# Designing a minibinder against an HTH arsR-type domain-containing protein

The target was an HTH arsR-type domain-containing protein.

Target sequence: MTADEAETAARMFKALGDPVRLRLFSSVASHEGGEACVCDISDVGVSQPTVSHHLKKLKEAGLLTSERRGTWVYYRVQPSVLAAMGRLLAPTPTPTPAPAETPAPVPAA

Starting binder sequence: GPDEEYDRQLAELAEDESPEDRRILKRFVSKLMTFVKRLKAQGITDQAELKRQAKANLARLVAEVGEEKVASSVLVKAQLMKAFFVRNL

In silico complex, binder last:
């Protein structure tokens, strides 16, 4: 991992290190296609200005994008970002121990 | 009161918008408050029906904001306020 990659990932994890932002992110991610209208994700127990602020923080961190579709604004989780974060958090696979080598069959004769 | 809470949230949401976009948001919330008061005065007791009627009419008000040449942030804020009004019916 390069220093630039570590800095980018650290900004994303810092952005998710808030319970409200994590709930908002999770809500978008759990909708079909990883996207949701802002009206469907805003009920997270805080004021609407606070929701607006947190959505802006998530966009600035690169975790969400938004798109205007007519009179609606949709937020979408970046699938490549999720994949990259998942790779960072997954343990390096322990090499499967080679099965104890069975002796090669002794050739007859 | 509820009207004071709506005004407080609107003021905070509008704080970082241009003067013209702030006026558009204020007009929108005023229309929301007027519509919700009229809807409540109709005496509908079925909560699902109340919210269904509210959603259709409030979506039209949001569409009117979308017809203005406003920043996308303004449209997000209008939709947030609409969702807040519907939730508190």
């Amino acid at each position: 991992m390069t220093a630039d990659e570590a800095e980018t990932a650290a900004r994303m994890f810092k952005a998710l290190g808030d319970p409200v932002r994590l709930r908002l992110f999770s809500s978008v991610a759990s909708h079909e296609g990883g996207e949701a209208c802002v009206c469907d994700i805003s009920d997270v127990g805080v004021s609407q200005p606070t929701v607006s602020h947190h959505l802006k923080k998530l966009k600035e961190a690169g975790l969400l994008t938004s798109e205007r579709r007519g009179t609606w604004v949709y937020y979408r989780v970046q699938p490549s970002v999720l994949a990259a974060m998942g790779r960072l958090l997954a343990p390096t696979p322990t090499p499967t121990p080679a099965p104890a080598e069975t002796p090669a069959p002794v050739p007859a004769a | 009161g509820p009207d004071e809470e709506y005004d407080r949230q609107l003021a905070e949401l509008a704080e970082d918008e241009s003067p013209e976009d702030r006026r558009i948001l204020k007009r929108f919330v005023s229309k929301l408050m007027t519509f919700v008061k009229r809807l409540k005065a109709q005496g509908i007791t079925d909560q699902a029906e109340l919210k269904r009627q509210a959603k259709a009419n409030l979506a039209r008000l949001v569409a009117e904001v979308g017809e203005e040449k406003v920043a996308s942030s303004v449209l997000v804020k209008a939709q947030l306020m609409k969702a807040f009004f519907v939730r508190n019916l």

Every structure and binding outcome described here came from computation, and nothing was measured.

## Helix 1 and the target's Gln48–Pro49 patch

The first mutant changed binder Leu13 to Trp. In helix 1, the leucine had rested against Gln48 and Pro49 of the target. The modelled interaction became much weaker, and the starting design remained the running best. No reliable bound arrangement emerged, so there were no new contacts to inspect, but the rigid indole was probably too large for the space leucine had filled.

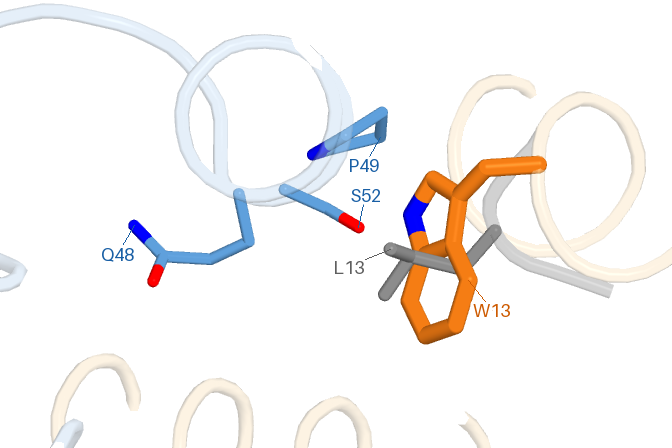
Binder Leu13 to Trp, with the old side chain in gray, the new one in orange, and target Gln48, Pro49 and Ser52 in blue. Only one of the repeated predictions is pictured each time, with dashes for its possible hydrogen bonds; a bond that most other predictions lack is treated as absent in the text.

Nearer the start of the same helix, binder Tyr6 to Ala removed a ring that had made no consistent contact with the target. This was predicted to be very damaging and was not kept. The binder lost its well-defined placement, which the direct contacts did not explain.

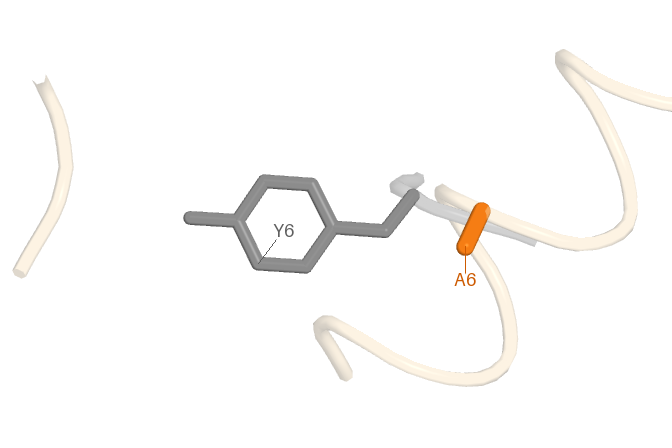
Binder Tyr6 to Ala, with no target residue near enough to be drawn.

The next mutant combined binder Leu13 to Tyr with Glu68 to Gly. Leu13 had covered target Gln48 and Pro49, while Glu68, in a loop, had only grazed target Arg68. The pair was predicted to destabilize the complex severely and was dropped. The model could not place this binder with confidence. Another aromatic ring at position 13 may have crowded the patch, although a loop loosened by glycine could also have contributed.

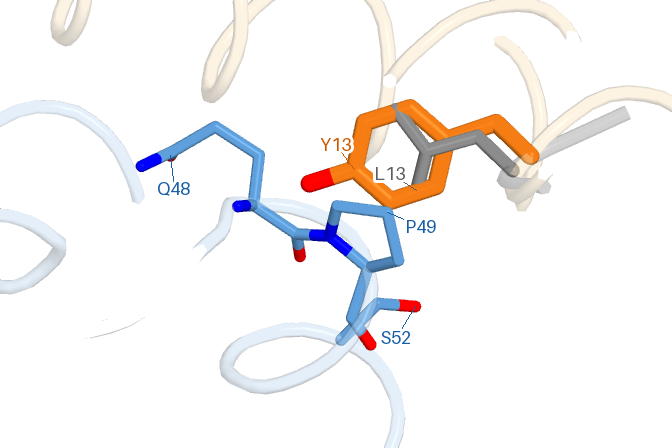
Binder Leu13 to Tyr beside target Gln48, Pro49 and Ser52.

## Helix 4 and the contacts flanking it

Binder Arg87 to Ala shortened a helix 4 residue that had lain against target Asp43 and formed a salt bridge with it. Compared with the running best, the modelled interaction was far weaker, so arginine stayed. No dependable complex was obtained. Alanine could neither reach the carboxylate nor complement its charge, which suggested that the ion pair helped to anchor this end of the helix.

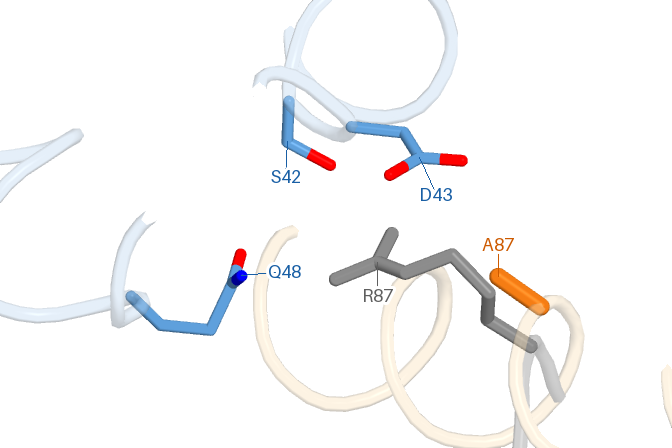
Binder Arg87 to Ala with target Ser42, Asp43 and Gln48.

Two helix 4 replacements then came together, binder Leu75 to Asp and Leu80 to Ser. Leu75 had touched target Arg68, Thr71 and Val73, and Leu80 had nestled among target Val38, Gln48, Val51 and Ser52. The combination was predicted to be highly damaging, and both leucines were retained. The mutant had no convincing docking position. Small polar groups, costly to strip of water, probably made poor partners for the target's valines, but the two effects could not be separated.

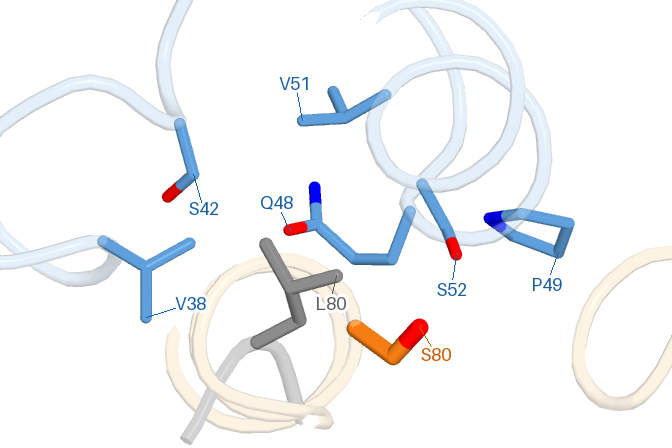
Binder Leu80 to Ser among target Val38, Gln48, Val51 and Ser52.

Back in helix 1, binder Glu12 to Asp trimmed one methylene from a side chain that had leaned on target Pro49. The modelled interaction weakened sharply, leaving the running best unchanged. The binder's position became uncertain even though its charge was conserved, so the particular length and flexibility of glutamate may have mattered for lying against the proline ring.

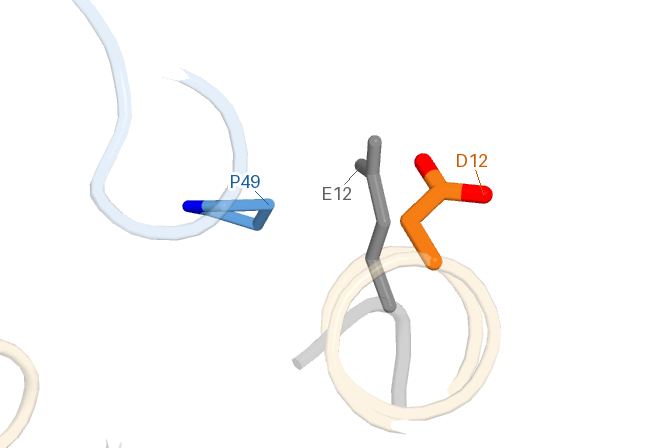
Binder Glu12 to Asp next to target Pro49.

In the loop leading to helix 4, binder Gly66 to Tyr altered a residue whose backbone had hydrogen-bonded to target Arg68. The replacement was predicted to destabilize the complex greatly and was set aside. No trustworthy binding geometry remained. Glycine can adopt backbone angles that other residues find strained, and the loop may have needed that freedom.

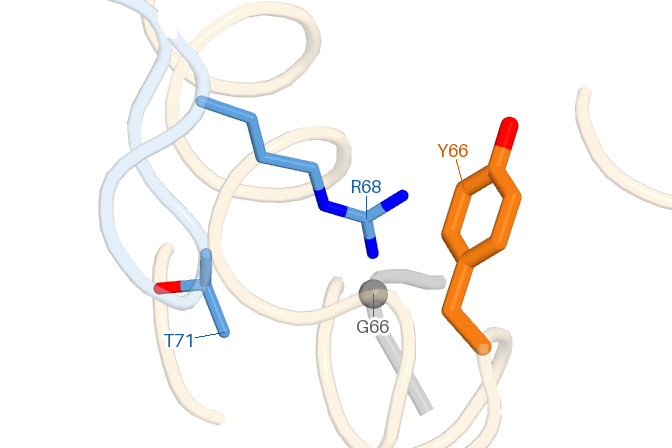
Binder Gly66 to Tyr near target Arg68 and Thr71.

Binder Ala83 to Met lengthened a helix 4 side chain that had sat against target Cys39. The modelled interaction came out much weaker, and alanine was kept. The two chains found no clear fit. Most likely the helix approached the target so closely here that there was room for little more than a methyl group.

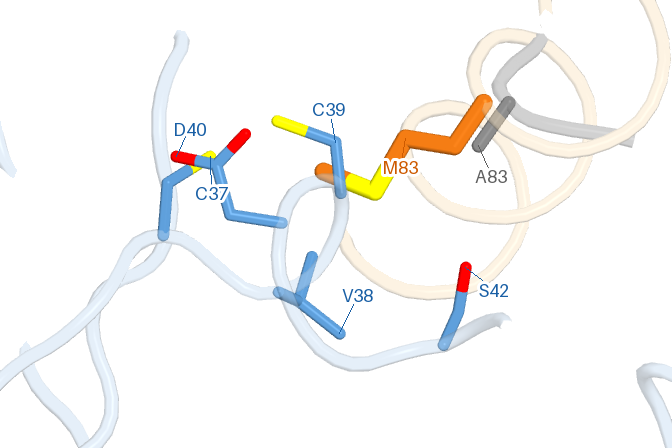
Binder Ala83 to Met with target Cys37, Val38, Cys39, Asp40 and Ser42.

Two turns earlier, binder Val76 to Phe replaced a residue in contact with target Val38 and Val73. This was predicted to be severely damaging, and the running best stood. The model settled on no bound orientation. Both side chains were hydrophobic, so shape was the likelier problem, with the phenyl ring perhaps propping the helix away from the target.

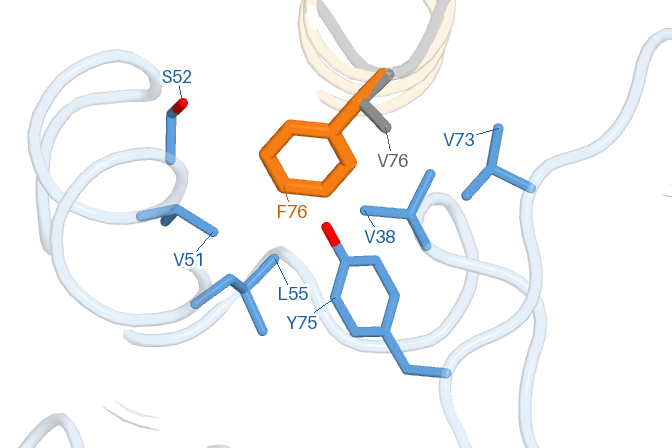
Binder Val76 to Phe among target Val38, Val51, Leu55, Val73 and Tyr75.

Another helix 4 mutant paired binder Ser72 to Met with Leu75 to Asp. The serine had brushed target Arg68 and Val73, while the leucine had pressed against both of these and Thr71. A large destabilization of the complex was predicted, and neither replacement was carried forward. The interface could not be modelled reliably. Both mutants containing Asp75 had fared badly, consistent with a penalty for burying charge beside target Val73, though that replacement was never examined alone.

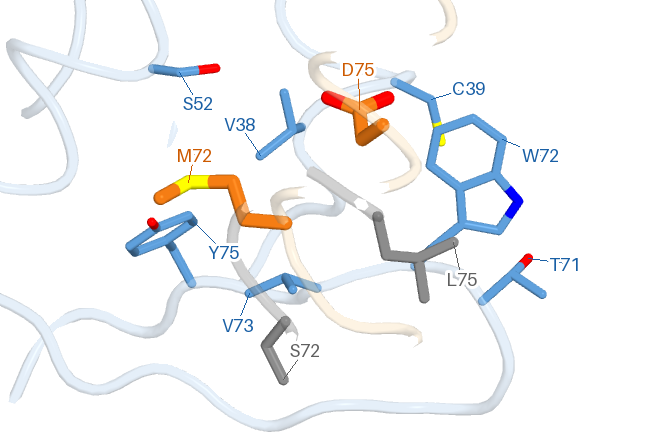
Binder Leu75 to Asp and Ser72 to Met, with target residues including Val38, Thr71, Trp72 and Val73.

## The surfaces around target Gln48 and Arg68

Binder Leu13 to Pro returned to the helix 1 residue that had covered target Gln48 and Pro49. The modelled interaction grew far weaker, so leucine remained. No credible complex emerged. Proline lacks a backbone amide hydrogen and may have distorted the helix while also giving up leucine's packing. Together with the aromatic mutants, this pointed to a medium-sized, helix-friendly aliphatic residue here.

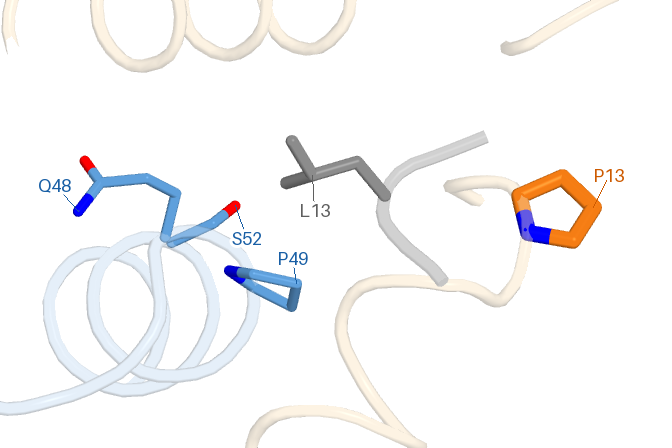
Binder Leu13 to Pro beside target Gln48, Pro49 and Ser52.

The following mutant joined binder Tyr6 to Ala with Phe84 to Trp. Tyr6 had no lasting contact with the target, whereas Phe84, in helix 4, had lain against target Gln48. The pair was predicted to stabilize the complex greatly, and this mutant became the running best, with both replacements carried forward. Ala6 still made no steady contact, and Trp84 still met Gln48. Because Ala6 alone had been predicted to be damaging, the gain was attributable to tryptophan, at least with alanine at position 6. Its broader ring may have covered the glutamine more fully, although it acquired no new partner.

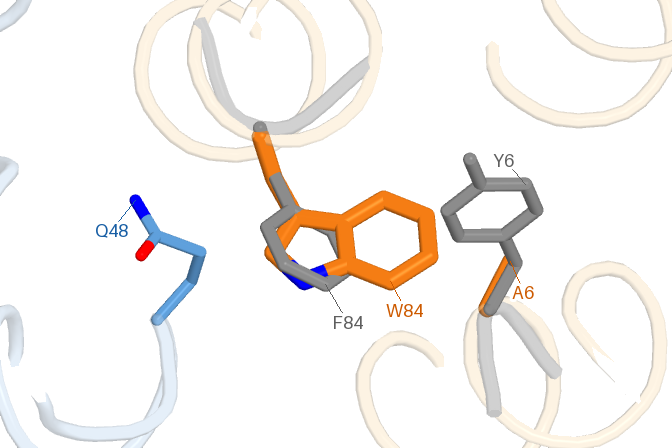
Binder Phe84 to Trp and Tyr6 to Ala, with target Gln48.

On this background came binder Gln9 to Phe and Val62 to Asn. Gln9, in helix 1, had touched target Ser47 and Pro49 and hydrogen-bonded to the backbone of Gln48, while Val62, in helix 3, had contacted target Trp72. The mutant was predicted to be very damaging relative to the new running best and was discarded. Its binding mode was unresolved. Phenylalanine could not supply the hydrogen bond, and asparagine was a more polar neighbor for the indole, so either replacement might have been responsible.

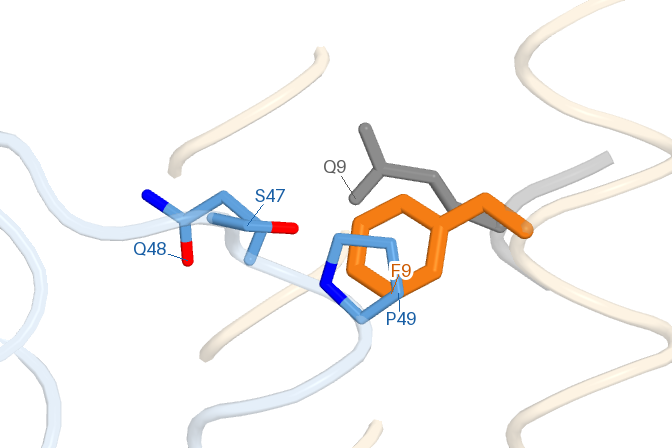
Binder Gln9 to Phe with target Ser47, Gln48 and Pro49.

Binder Gly66 to Asn and Val70 to Met both fell in the loop facing target Arg68. The glycine backbone had hydrogen-bonded to that arginine, and the valine had made only glancing contact with it. Together they made the modelled interaction much weaker and were not retained. The binder had no secure placement. As with Tyr66, losing glycine's flexibility was a plausible cause, but an effect of Met70 could not be excluded.

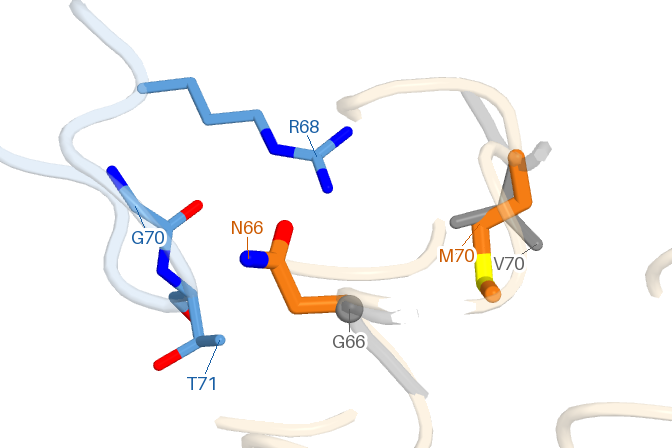
Binder Gly66 to Asn and Val70 to Met near target Arg68, Gly70 and Thr71.

In helix 1, binder Gln9 to Thr was combined with Glu12 to Ile. Both original residues had touched target Pro49, and Gln9 had also reached Ser47 and the backbone of Gln48. This pairing was predicted to destabilize the complex substantially, so the running best held. Thr9 and Ile12 both still met Pro49, but position 9 lost its Ser47 contact and its hydrogen bond. Threonine was probably too short to bridge the gap, and two β-branched residues may also have strained the helix.

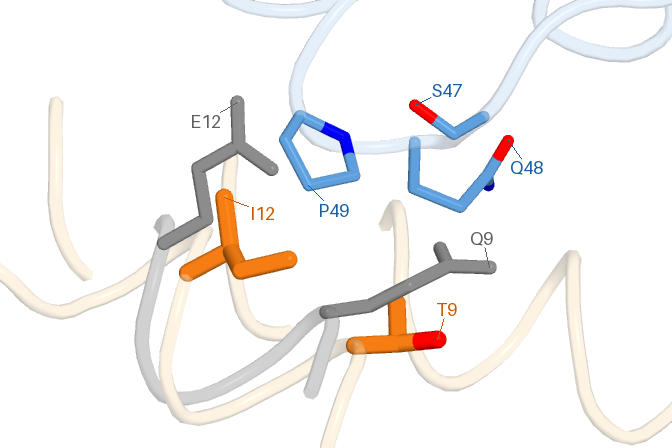
Binder Gln9 to Thr and Glu12 to Ile with target Ser47, Gln48 and Pro49.

## The edge of helix 4

Binder Lys82 to Met removed a positive charge from a helix 4 position that had no persistent contact with the target. The modelled interaction got stronger, and this mutant became the running best. Met82 now lay against target Cys39. Elsewhere, binder Lys51 and Lys55 gained salt bridges to target Asp40, and binder Ser72 gained a hydrogen bond to target Arg68. The flexible, nonpolar methionine probably suited the cysteine better than lysine had, and it may have let the binder settle where those polar groups could meet.

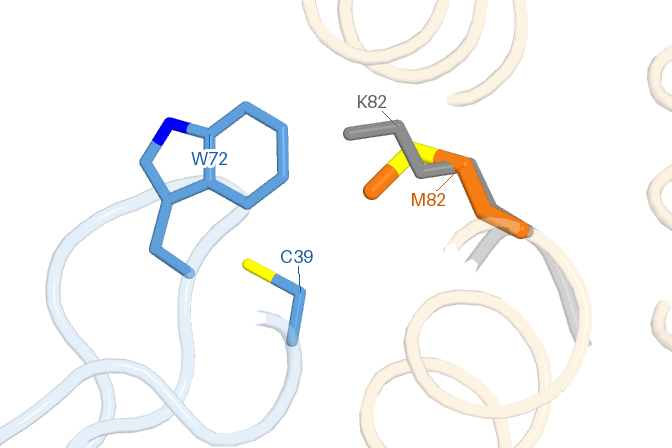
Binder Lys82 to Met with target Cys39 and Trp72.

## What the target wanted from a binder

The best design overall carried Tyr6 to Ala, Lys82 to Met and Phe84 to Trp. Its interface was confidently predicted, and its modelled interaction was far stronger than that of the starting design.

Final binder sequence: GPDEEADRQLAELAEDESPEDRRILKRFVSKLMTFVKRLKAQGITDQAELKRQAKANLARLVAEVGEEKVASSVLVKAQLMMAWFVRNL

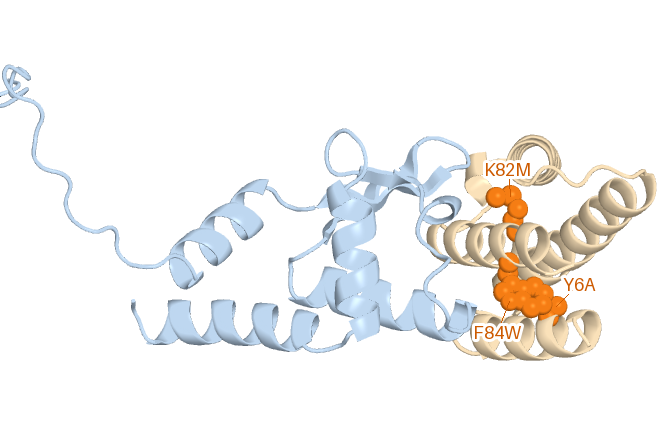
The whole final complex, with the target in pale blue, the binder in pale orange, and side chains that differ from the start as orange spheres.

The predictions favored a closely fitted, largely nonpolar face on binder helix 4. Leu75 and Val76 covered target Val73, Leu80 sat by target Val38 and Val51, and flexible Met82 and small Ala83 shared target Cys39. The broad ring of binder Trp84 was preferred against target Gln48, whereas Ala6 showed no benefit of its own. In helix 1, the favored residues were a long hydrogen-bonding Gln9, a full-length Glu12 and an aliphatic Leu13, all gathered around target Pro49.

Polar contacts completed the predicted interface. Binder Arg87 paired with target Asp43, and binder Lys51 and Lys55 paired with target Asp40. Binder Gln79 hydrogen-bonded to the backbone of target Thr71, while the binder's loop backbone and Ser72 held target Arg68. Of these side chains, only Arg87 was tested alone.

The predictions argued against aromatic rings at binder positions 13 and 76, extra bulk at 83, proline at 13, and the loss of Gly66 or Arg87. Less directly, because the evidence came from paired replacements, they also disfavored replacing Gln9 or putting polar residues at 75 and 80.